User: How does this starting minibinder sit on its target, an aromatic alcohol reductase from Pseudomonadota?

Target: MDNRKIDLSDMLVLGAGQLGMAVLRALAPRVRAANELLTVLVAPQMVNNPSEQDRANLAELKALGLEIMGFDLGADENALADLFKRYRTVVNCTGFVAVRGRN

Starting design: QKYFLYISIYYRRRGGKGFTPSEVEDFENLAEFLLEAVKKDVKDIPEDDVEEIEVEKIDDDGDEIYYEILIRIQ

Here is the predicted structure of the unmutated complex.
């Protein structure tokens, strides 16, 4: 059992893709045990008009006890900045590059 | 190299003047924990295909600590 001390308060995870799900699966039991709340930020379309895969991912997120927030990261810089100020820790899992040379 | 997997971790100072050694240690523990979790849960990446893991700490005038975990895949 890993018992390293980690500050689990006020955490926001960006993205619930492969990388985000790995992070969320690892964090959720720890955050729940600490009586903290873990929030994941996902695309509004995943919440509002989910594909079949999105529904499966949402079901897993709900089973993990997470707060799910639909938010467009590109829509409003002021709203994004205000959002991030509410959290001590932001874990950005949206930086995945799937194909070399895309940058 | 077909993929780069990376996680950016931002840790916001709540007040005072900079981060204490304990706060930095807590953040470093989080970074290690997340790296281990990502390596375990990414089943499609054979261990032999992982070329390099980089961890970089960036300290932005004491307001935030930023870590970037980069996993380069063949």
């Amino acid at each position: 059992m890993d018992n390293r001390k980690i500050d689990l308060s006020d955490m926001l995870v960006l993205g619930a893709g492969q990388l985000g799900m790995a992070v969320l699966r690892a964090l959720a039991p720890r955050v729940r045990a600490a009586n903290e709340l873990l929030t994941v930020l996902v695309a509004p379309q995943m919440v509002n008009n989910p594909s079949e895969q999105d529904r499966a991912n949402l079901a897993e997120l709900k089973a993990l006890g997470l707060e799910i927030m639909g938010f467009d990261l590109g829509a409003d810089e002021n709203a994004l900045a205000d959002l991030f100020k509410r959290y001590r820790t932001v874990v950005n899992c949206t930086g995945f590059v799937a194909v070399r040379g895309r940058n | 190299q077909k993929y780069f997997l990376y996680i950016s971790i931002y840790y916001r100072r709540r007040g005072g003047k900079g981060f204490t050694p304990s706060e930095v240690e807590d953040f470093e523990n989080l970074a290690e924990f997340l790296l281990e979790a990502v390596k375990k849960d990414v089943k499609d990446i054979p261990e032999d295909d992982v070329e390099e893991i980089e961890v970089e700490k960036i300290d932005d005038d004491g307001d935030e600590i930023y870590y970037e975990i980069l996993i380069r895949i063949q």

Reply: Its first strand pairs with the target's backbone at Arg88, Val90 and Asn92, while its helix lies across target Ile6, Val23, Ala26 and Leu27. All structures and binding effects here are computed predictions, not experimental findings. Each trial is compared with the reference, the best design so far.

User: What comes of changing binder glutamine 1 to serine, tyrosine 3 to glycine and phenylalanine 4 to glutamate?

Reply: At the binder's N-terminus, Tyr3 rests on target Ala98, while Gln1 grazes target Arg100 and Phe4 grazes target Phe96 and Val97. Predicted affinity increases, making this the reference. The replacements make no lasting contacts, but binder Tyr10 now reaches target Arg100, so the benefit may be indirect.

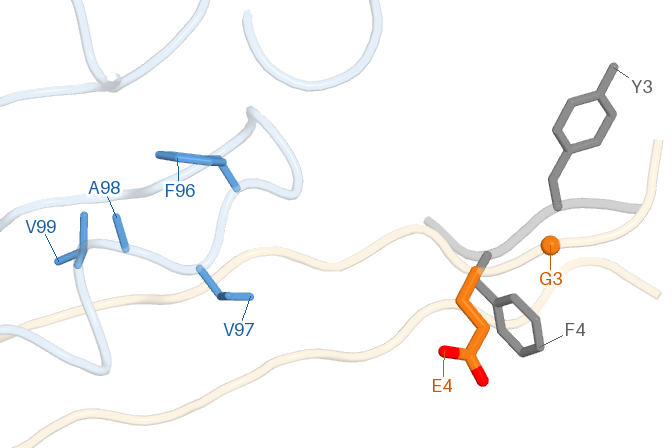
Phenylalanine 4 to glutamate and tyrosine 3 to glycine, old side chains gray and new orange, with target Phe96 through Val99 in blue. Throughout, dashed lines are the polar contacts of just the one model drawn; the text counts only contacts that most of the models share.

User: What about tyrosine 11 to histidine with phenylalanine 33 to tryptophan?

Reply: The strand's Tyr11 hydrogen-bonds to target Asp7 and Arg88; the helix's Phe33 touches target Ile6, Ala26, Leu27 and Arg30. Predicted affinity decreases sharply. Histidine trades target Asp7 for Thr89, and tryptophan loses target Ile6; either could matter.

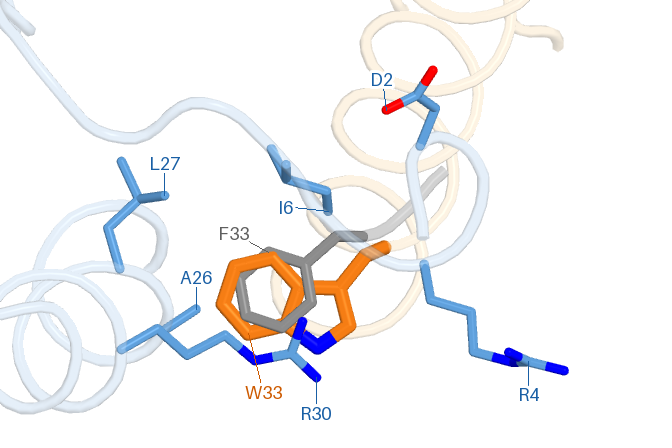
Phenylalanine 33 to tryptophan, near target Ile6, Ala26, Leu27 and Arg30.

User: And leucine 30 to tyrosine with glutamate 36 to aspartate?

Reply: On the binder's helix, Leu30 meets target Ile6 and Met11, and Glu36 forms a salt bridge with target Arg4. There is a large decrease in predicted affinity. Tyrosine exchanges target Met11 for Leu27, and aspartate, perhaps too short, loses the bridge.

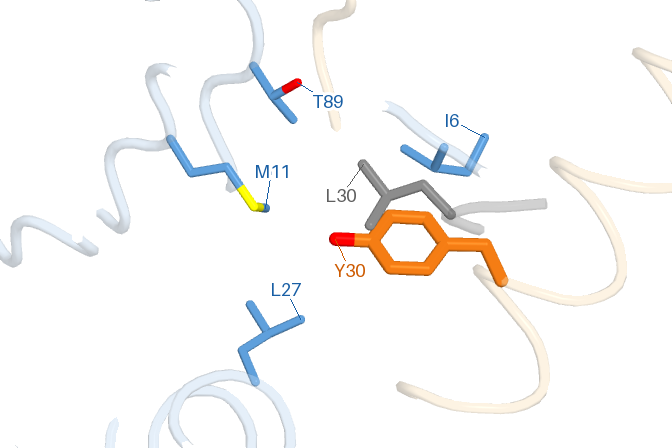
Leucine 30 to tyrosine, near target Ile6, Met11 and Leu27.

User: Isoleucine 7 to phenylalanine with arginine 13 to tyrosine?

Reply: Strand residue Ile7 skims the target around Leu19 and Val91; loop residue Arg13 grazes target Arg88. Predicted affinity decreases. Phenylalanine settles against target Leu19 and Cys93, and tyrosine against Arg88, but binder Leu5, Arg12 and Arg14 lose contacts, suggesting the rings disturb their neighbors.

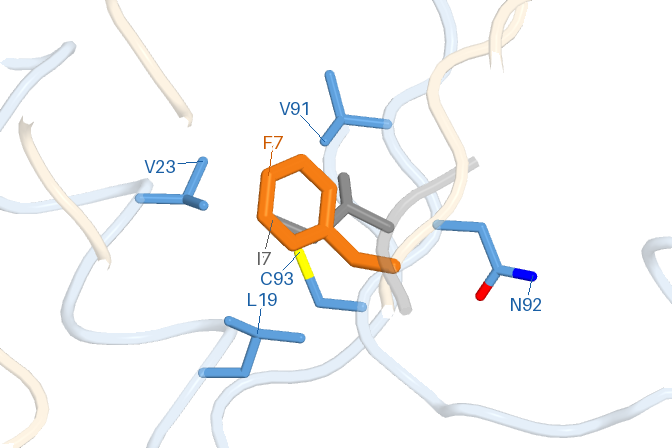
Isoleucine 7 to phenylalanine, near target Leu19 and Cys93.

User: Isoleucine 9 to phenylalanine, asparagine 29 to glutamine and glutamate 32 to lysine?

Reply: Binder Ile9 touches target Val91, Asn29 bonds to target Lys5's backbone, and Glu32 pairs with target Arg4. Predicted affinity decreases greatly. The binder shifts, keeping the Val91 contact but losing both polar links. Lysine plausibly suits the positive Arg4 poorly.

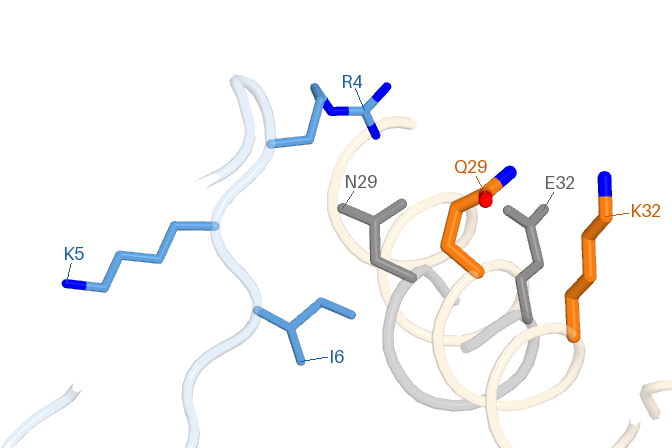
Asparagine 29 to glutamine and glutamate 32 to lysine, near target Arg4, Lys5 and Ile6.

User: Arginine 14 to histidine, leucine 30 to tyrosine and isoleucine 58 to glutamine?

Reply: Binder Arg14 contacts target Asp7, Ser9 and Arg88, Leu30 meets target Ile6 and Met11, and Ile58 has no stable partner. Predicted affinity decreases steeply. No reliable placement emerges to explain it, though a second loss involving Tyr30 casts suspicion on that ring.

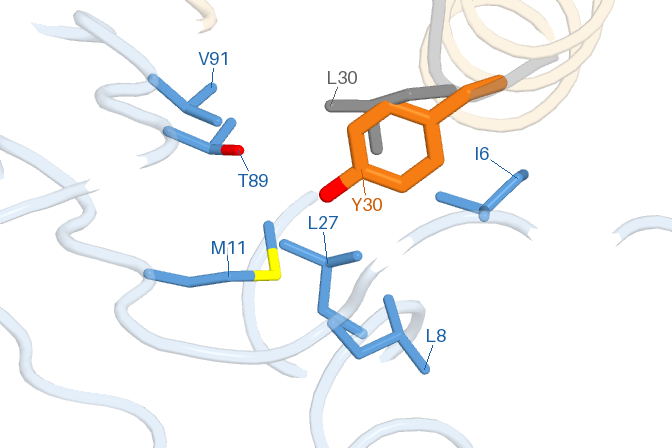
Leucine 30 to tyrosine, near target Ile6, Met11 and Leu27.

User: How does isoleucine 7 to leucine fare with isoleucine 9 to leucine?

Reply: Binder Ile7 brushes target Leu19 and Val91, while Ile9 sits against the latter. Predicted affinity is essentially unchanged, so the reference stays. Leu7 engages both target residues while Leu9 only grazes target Val90, possibly an even trade.

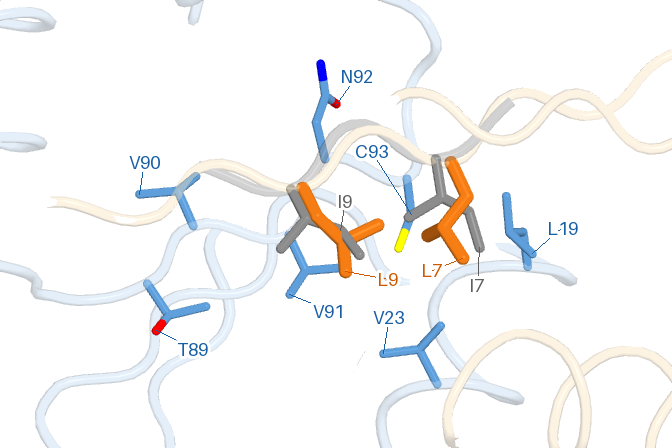
Isoleucines 7 and 9 to leucine, near target Leu19, Val90 and Val91.

User: Serine 8 to leucine with glutamate 23 to aspartate?

Reply: Binder Ser8 pairs backbones with target Asn92, and the helix's Glu23 bridges to target Arg88. This trial decreases predicted affinity. Both interactions survive, leaving the cause unclear, although binder Tyr11 loses its bond to target Asp7.

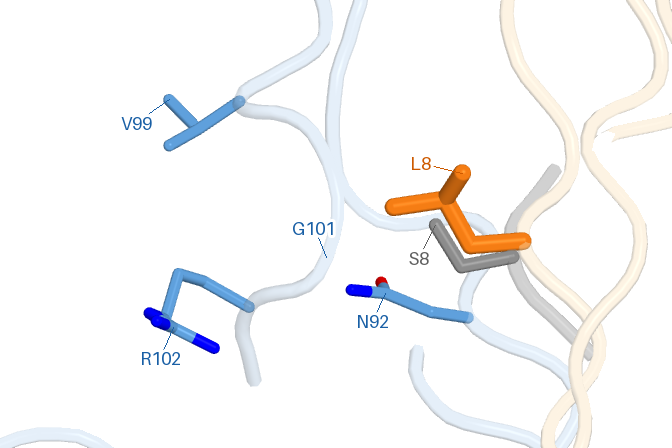
Serine 8 to leucine, near target Asn92 and Val99.

User: Serine 8 to proline with alanine 37 to valine?

Reply: Ser8 has that backbone bond, and the helix's Ala37 scarcely reaches target Ala22 and Ala26. Predicted affinity increases, and both mutations join the reference. In a shifted pose, proline keeps the bond and nestles against target Asn92, while valine meets target Ala22, Val23 and Ala26. Either closer fit could contribute.

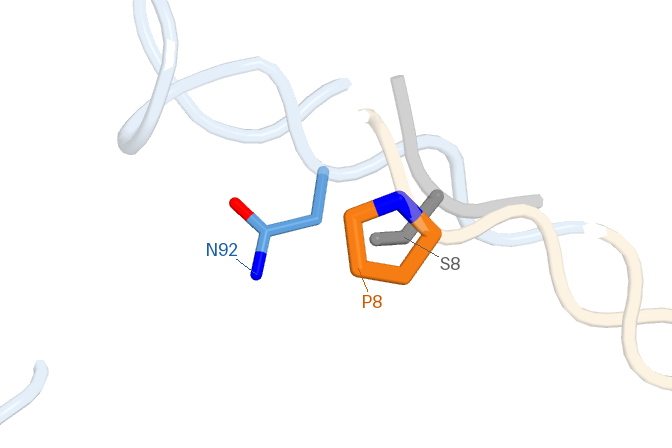
Serine 8 to proline, beside target Asn92.

User: Arginine 13 to proline with aspartate 26 to glutamate?

Reply: Binder Arg13 grazes target Arg88; the helix's Asp26 forms a salt bridge with target Lys5. Predicted affinity decreases sharply. Glutamate keeps the bridge and bonds to target Asp7's backbone, but binder Tyr11 loses Asp7. Proline may constrain the loop unfavorably.

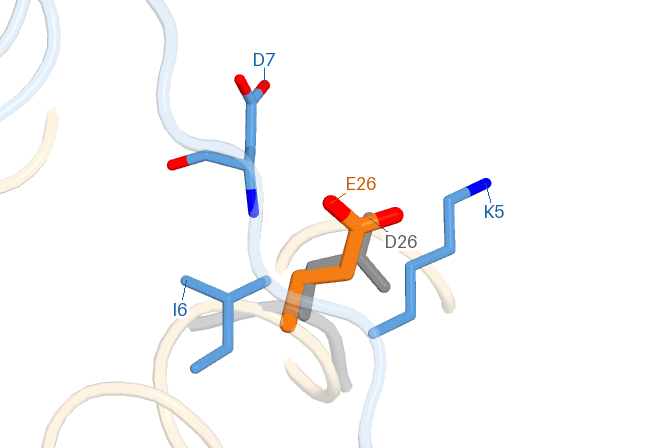
Aspartate 26 to glutamate, near target Lys5, Ile6 and Asp7.

User: Isoleucine 7 to asparagine with phenylalanine 33 to tyrosine?

Reply: Binder Ile7 now rests on target Leu19, and Phe33 on the target patch around Ala26. A large decrease in predicted affinity follows. Tyrosine adds a bond to Ala26's backbone, but asparagine leaves Leu19 for target Phe96, and binder Pro8 loses target Asn92 as the pose shifts. Added polarity may suit these nonpolar surfaces poorly.

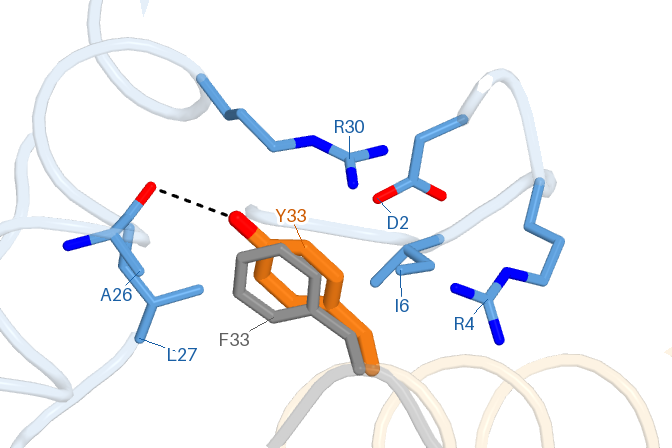
Phenylalanine 33 to tyrosine, near target Ile6, Ala26, Leu27 and Arg30.

User: Aspartate 26 to glutamate with glutamate 28 to serine?

Reply: Binder Asp26 pairs with target Lys5; nearby Glu28 has no lasting target contact. Predicted affinity increases, giving a new reference. The longer Glu26 gives up the salt bridge but lies along target Lys5, Ile6 and Asp7, bonding to Asp7's backbone, while Ser28 stays unengaged. This suggests Pro13 caused the earlier loss, though Ser28 could also contribute here.

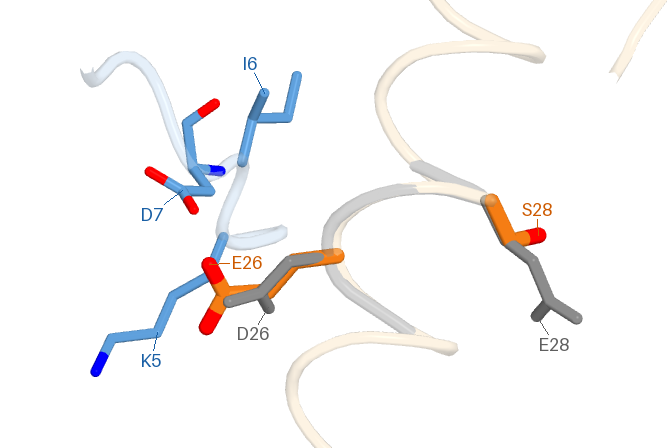
Aspartate 26 to glutamate and glutamate 28 to serine, with target Lys5, Ile6 and Asp7.

User: Tyrosine 10 to leucine with arginine 14 to lysine?

Reply: Binder Tyr10 lies against target Val90 and pairs with its backbone; Arg14 hydrogen-bonds to target Ser9. Predicted affinity decreases greatly. The backbone pairing persists, but the Val90 packing and Ser9 bond disappear, suggesting that pairing alone is insufficient.

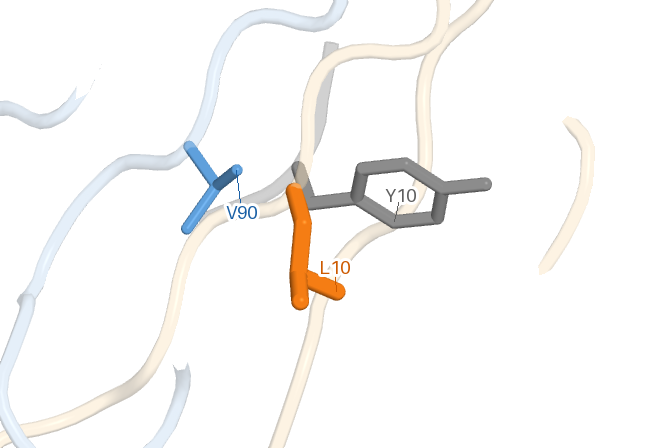
Tyrosine 10 to leucine, beside target Val90.

User: Isoleucine 9 to valine with arginine 13 to proline?

Reply: Binder Ile9 meets target Val91, and Arg13 brushes target Arg88. The pair decreases predicted affinity steeply. Those contacts remain, but binder Tyr11 again loses target Asp7, strengthening the suspicion that Pro13 distorts its surroundings.

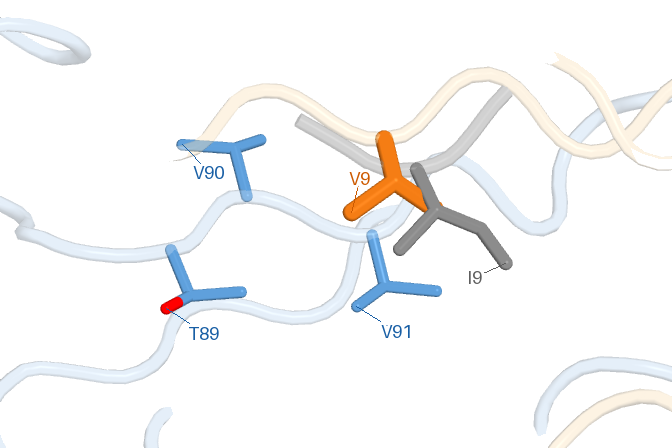
Isoleucine 9 to valine, near target Thr89, Val90 and Val91.

User: Tyrosine 11 to histidine with glycine 62 to lysine?

Reply: Binder Tyr11 bonds to target Asp7 and Arg88; loop residue Gly62 has no stable target partner. Predicted affinity decreases sharply. Histidine bonds to target Thr89 instead, and lysine stays unengaged, so losing tyrosine's reach is the likelier cause.

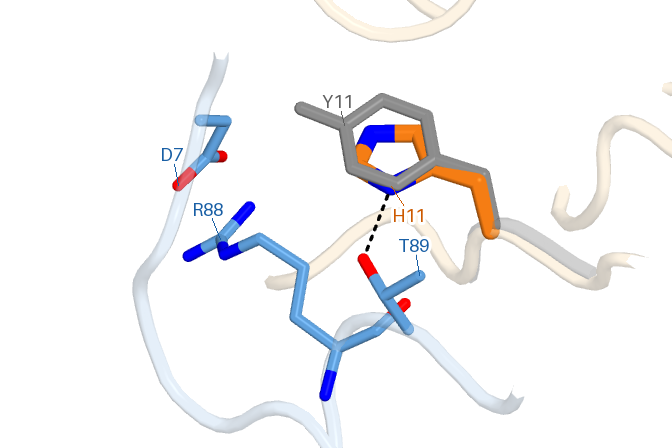
Tyrosine 11 to histidine, near target Asp7, Arg88 and Thr89.

User: What if tyrosine 10 to leucine accompanies tyrosine 11 to histidine?

Reply: These tyrosines cover target Val90, Asp7 and Arg88. Predicted affinity decreases. Leucine keeps only the backbone bond and histidine turns to target Thr89, probably a poor substitute. The contacts don't explain why this loss is milder.

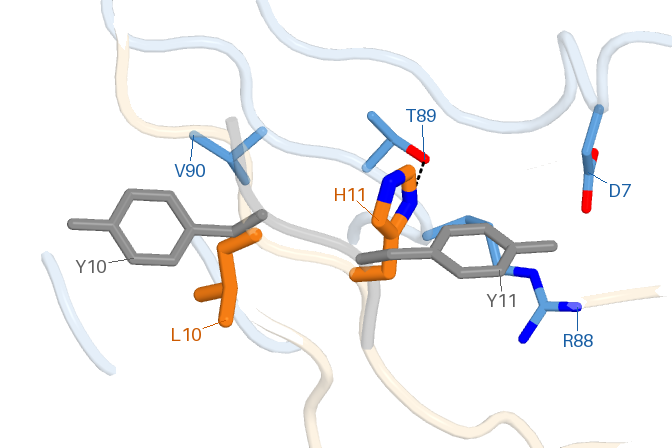
Tyrosine 10 to leucine and tyrosine 11 to histidine, near target Asp7, Arg88, Thr89 and Val90.

User: Asparagine 29 to serine with phenylalanine 33 to leucine?

Reply: Binder Asn29 holds target Arg4 and Lys5; Phe33 spans target Ile6, Ala26, Leu27 and Arg30. The decrease in predicted affinity is large. Serine loses the bond to Lys5's backbone, and leucine misses Ala26 and Leu27. Both may be too small.

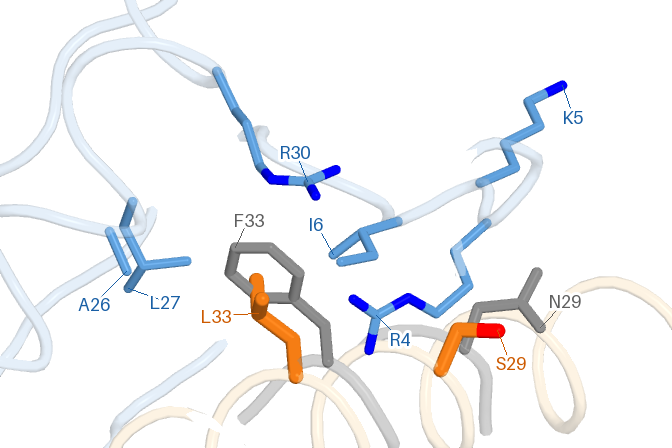
Phenylalanine 33 to leucine and asparagine 29 to serine, near target Lys5, Ile6, Ala26 and Leu27.

User: Tyrosine 11 to histidine, aspartate 41 to phenylalanine and proline 46 to leucine?

Reply: Binder Tyr11 links target Asp7 and Arg88, the helix's Asp41 bonds to target Gln18 and touches Ala22, and loop residue Pro46 lacks steady contact. Predicted affinity decreases. Phenylalanine adds target Leu19 but forfeits the Gln18 bond, and histidine again loses Asp7; either loss could be responsible.

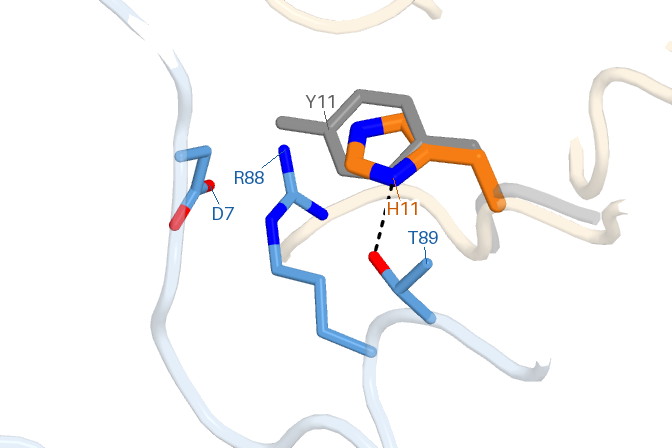
Tyrosine 11 to histidine, near target Asp7, Arg88 and Thr89.

User: Leucine 35 to alanine with aspartate 41 to phenylalanine?

Reply: The helix's Leu35 makes no lasting target contact, while Asp41 bonds to target Gln18. Here predicted affinity decreases. Phenylalanine spreads over target Gln18, Leu19, Ala22 and Phe96, but the bond disappears and binder Leu34 loses target Val23. Alanine might also weaken the binder's own packing.

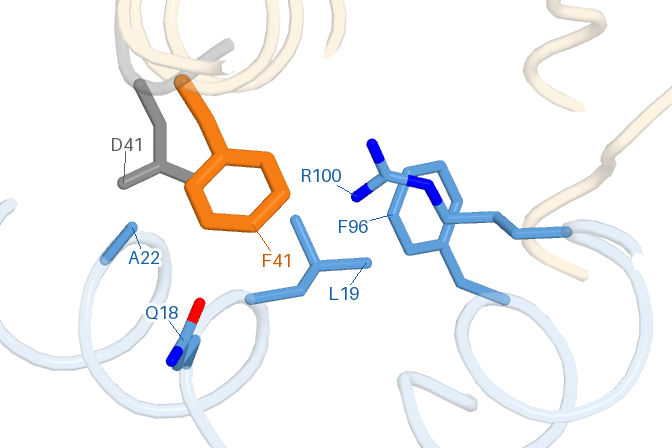
Aspartate 41 to phenylalanine, near target Gln18, Leu19, Ala22 and Phe96.

User: Which design comes out best, and what does this target want?

Reply: The best design is: SKGELYIPIYYRRRGGKGFTPSEVEEFSNLAEFLLEVVKKDVKDIPEDDVEEIEVEKIDDDGDEIYYEILIRIQ

It carries Ser1, Gly3, Glu4, Pro8, Glu26, Ser28 and Val37, with a confidently modelled interface and far higher predicted affinity than the start.

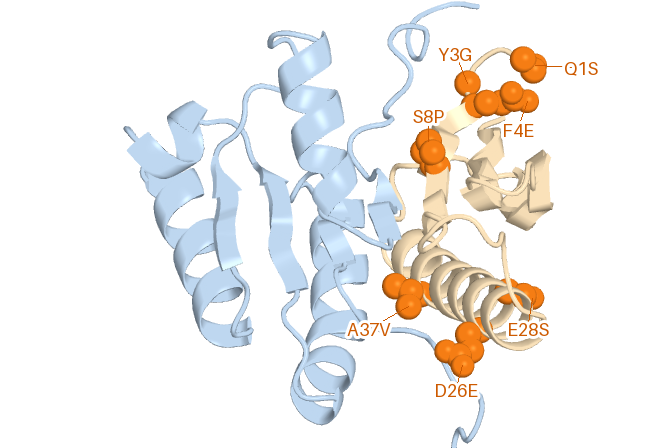
The final complex, with the target pale blue, the binder pale orange and changed side chains as orange spheres.

The predictions favor a binder strand paired along target Arg88 to Asn92, with proline at 8, isoleucine or leucine at 7 and 9, and tyrosines at 10 and 11, followed by a loop retaining Arg14. On the binder's helix, they favor nonpolar Leu30, Phe33, Leu34 and Val37 against the target's hydrophobic face. Around these, binder Glu26 and Asn29 bond to the target's backbone, Glu23 and Glu32 meet its arginines, and Asp41 reaches its Gln18.

They disfavor designs with histidine at 11, proline at 13, tyrosine at 30, phenylalanine at 41 or the tested replacements for Phe33. Because the mutations come in groups, these individual preferences remain inferences.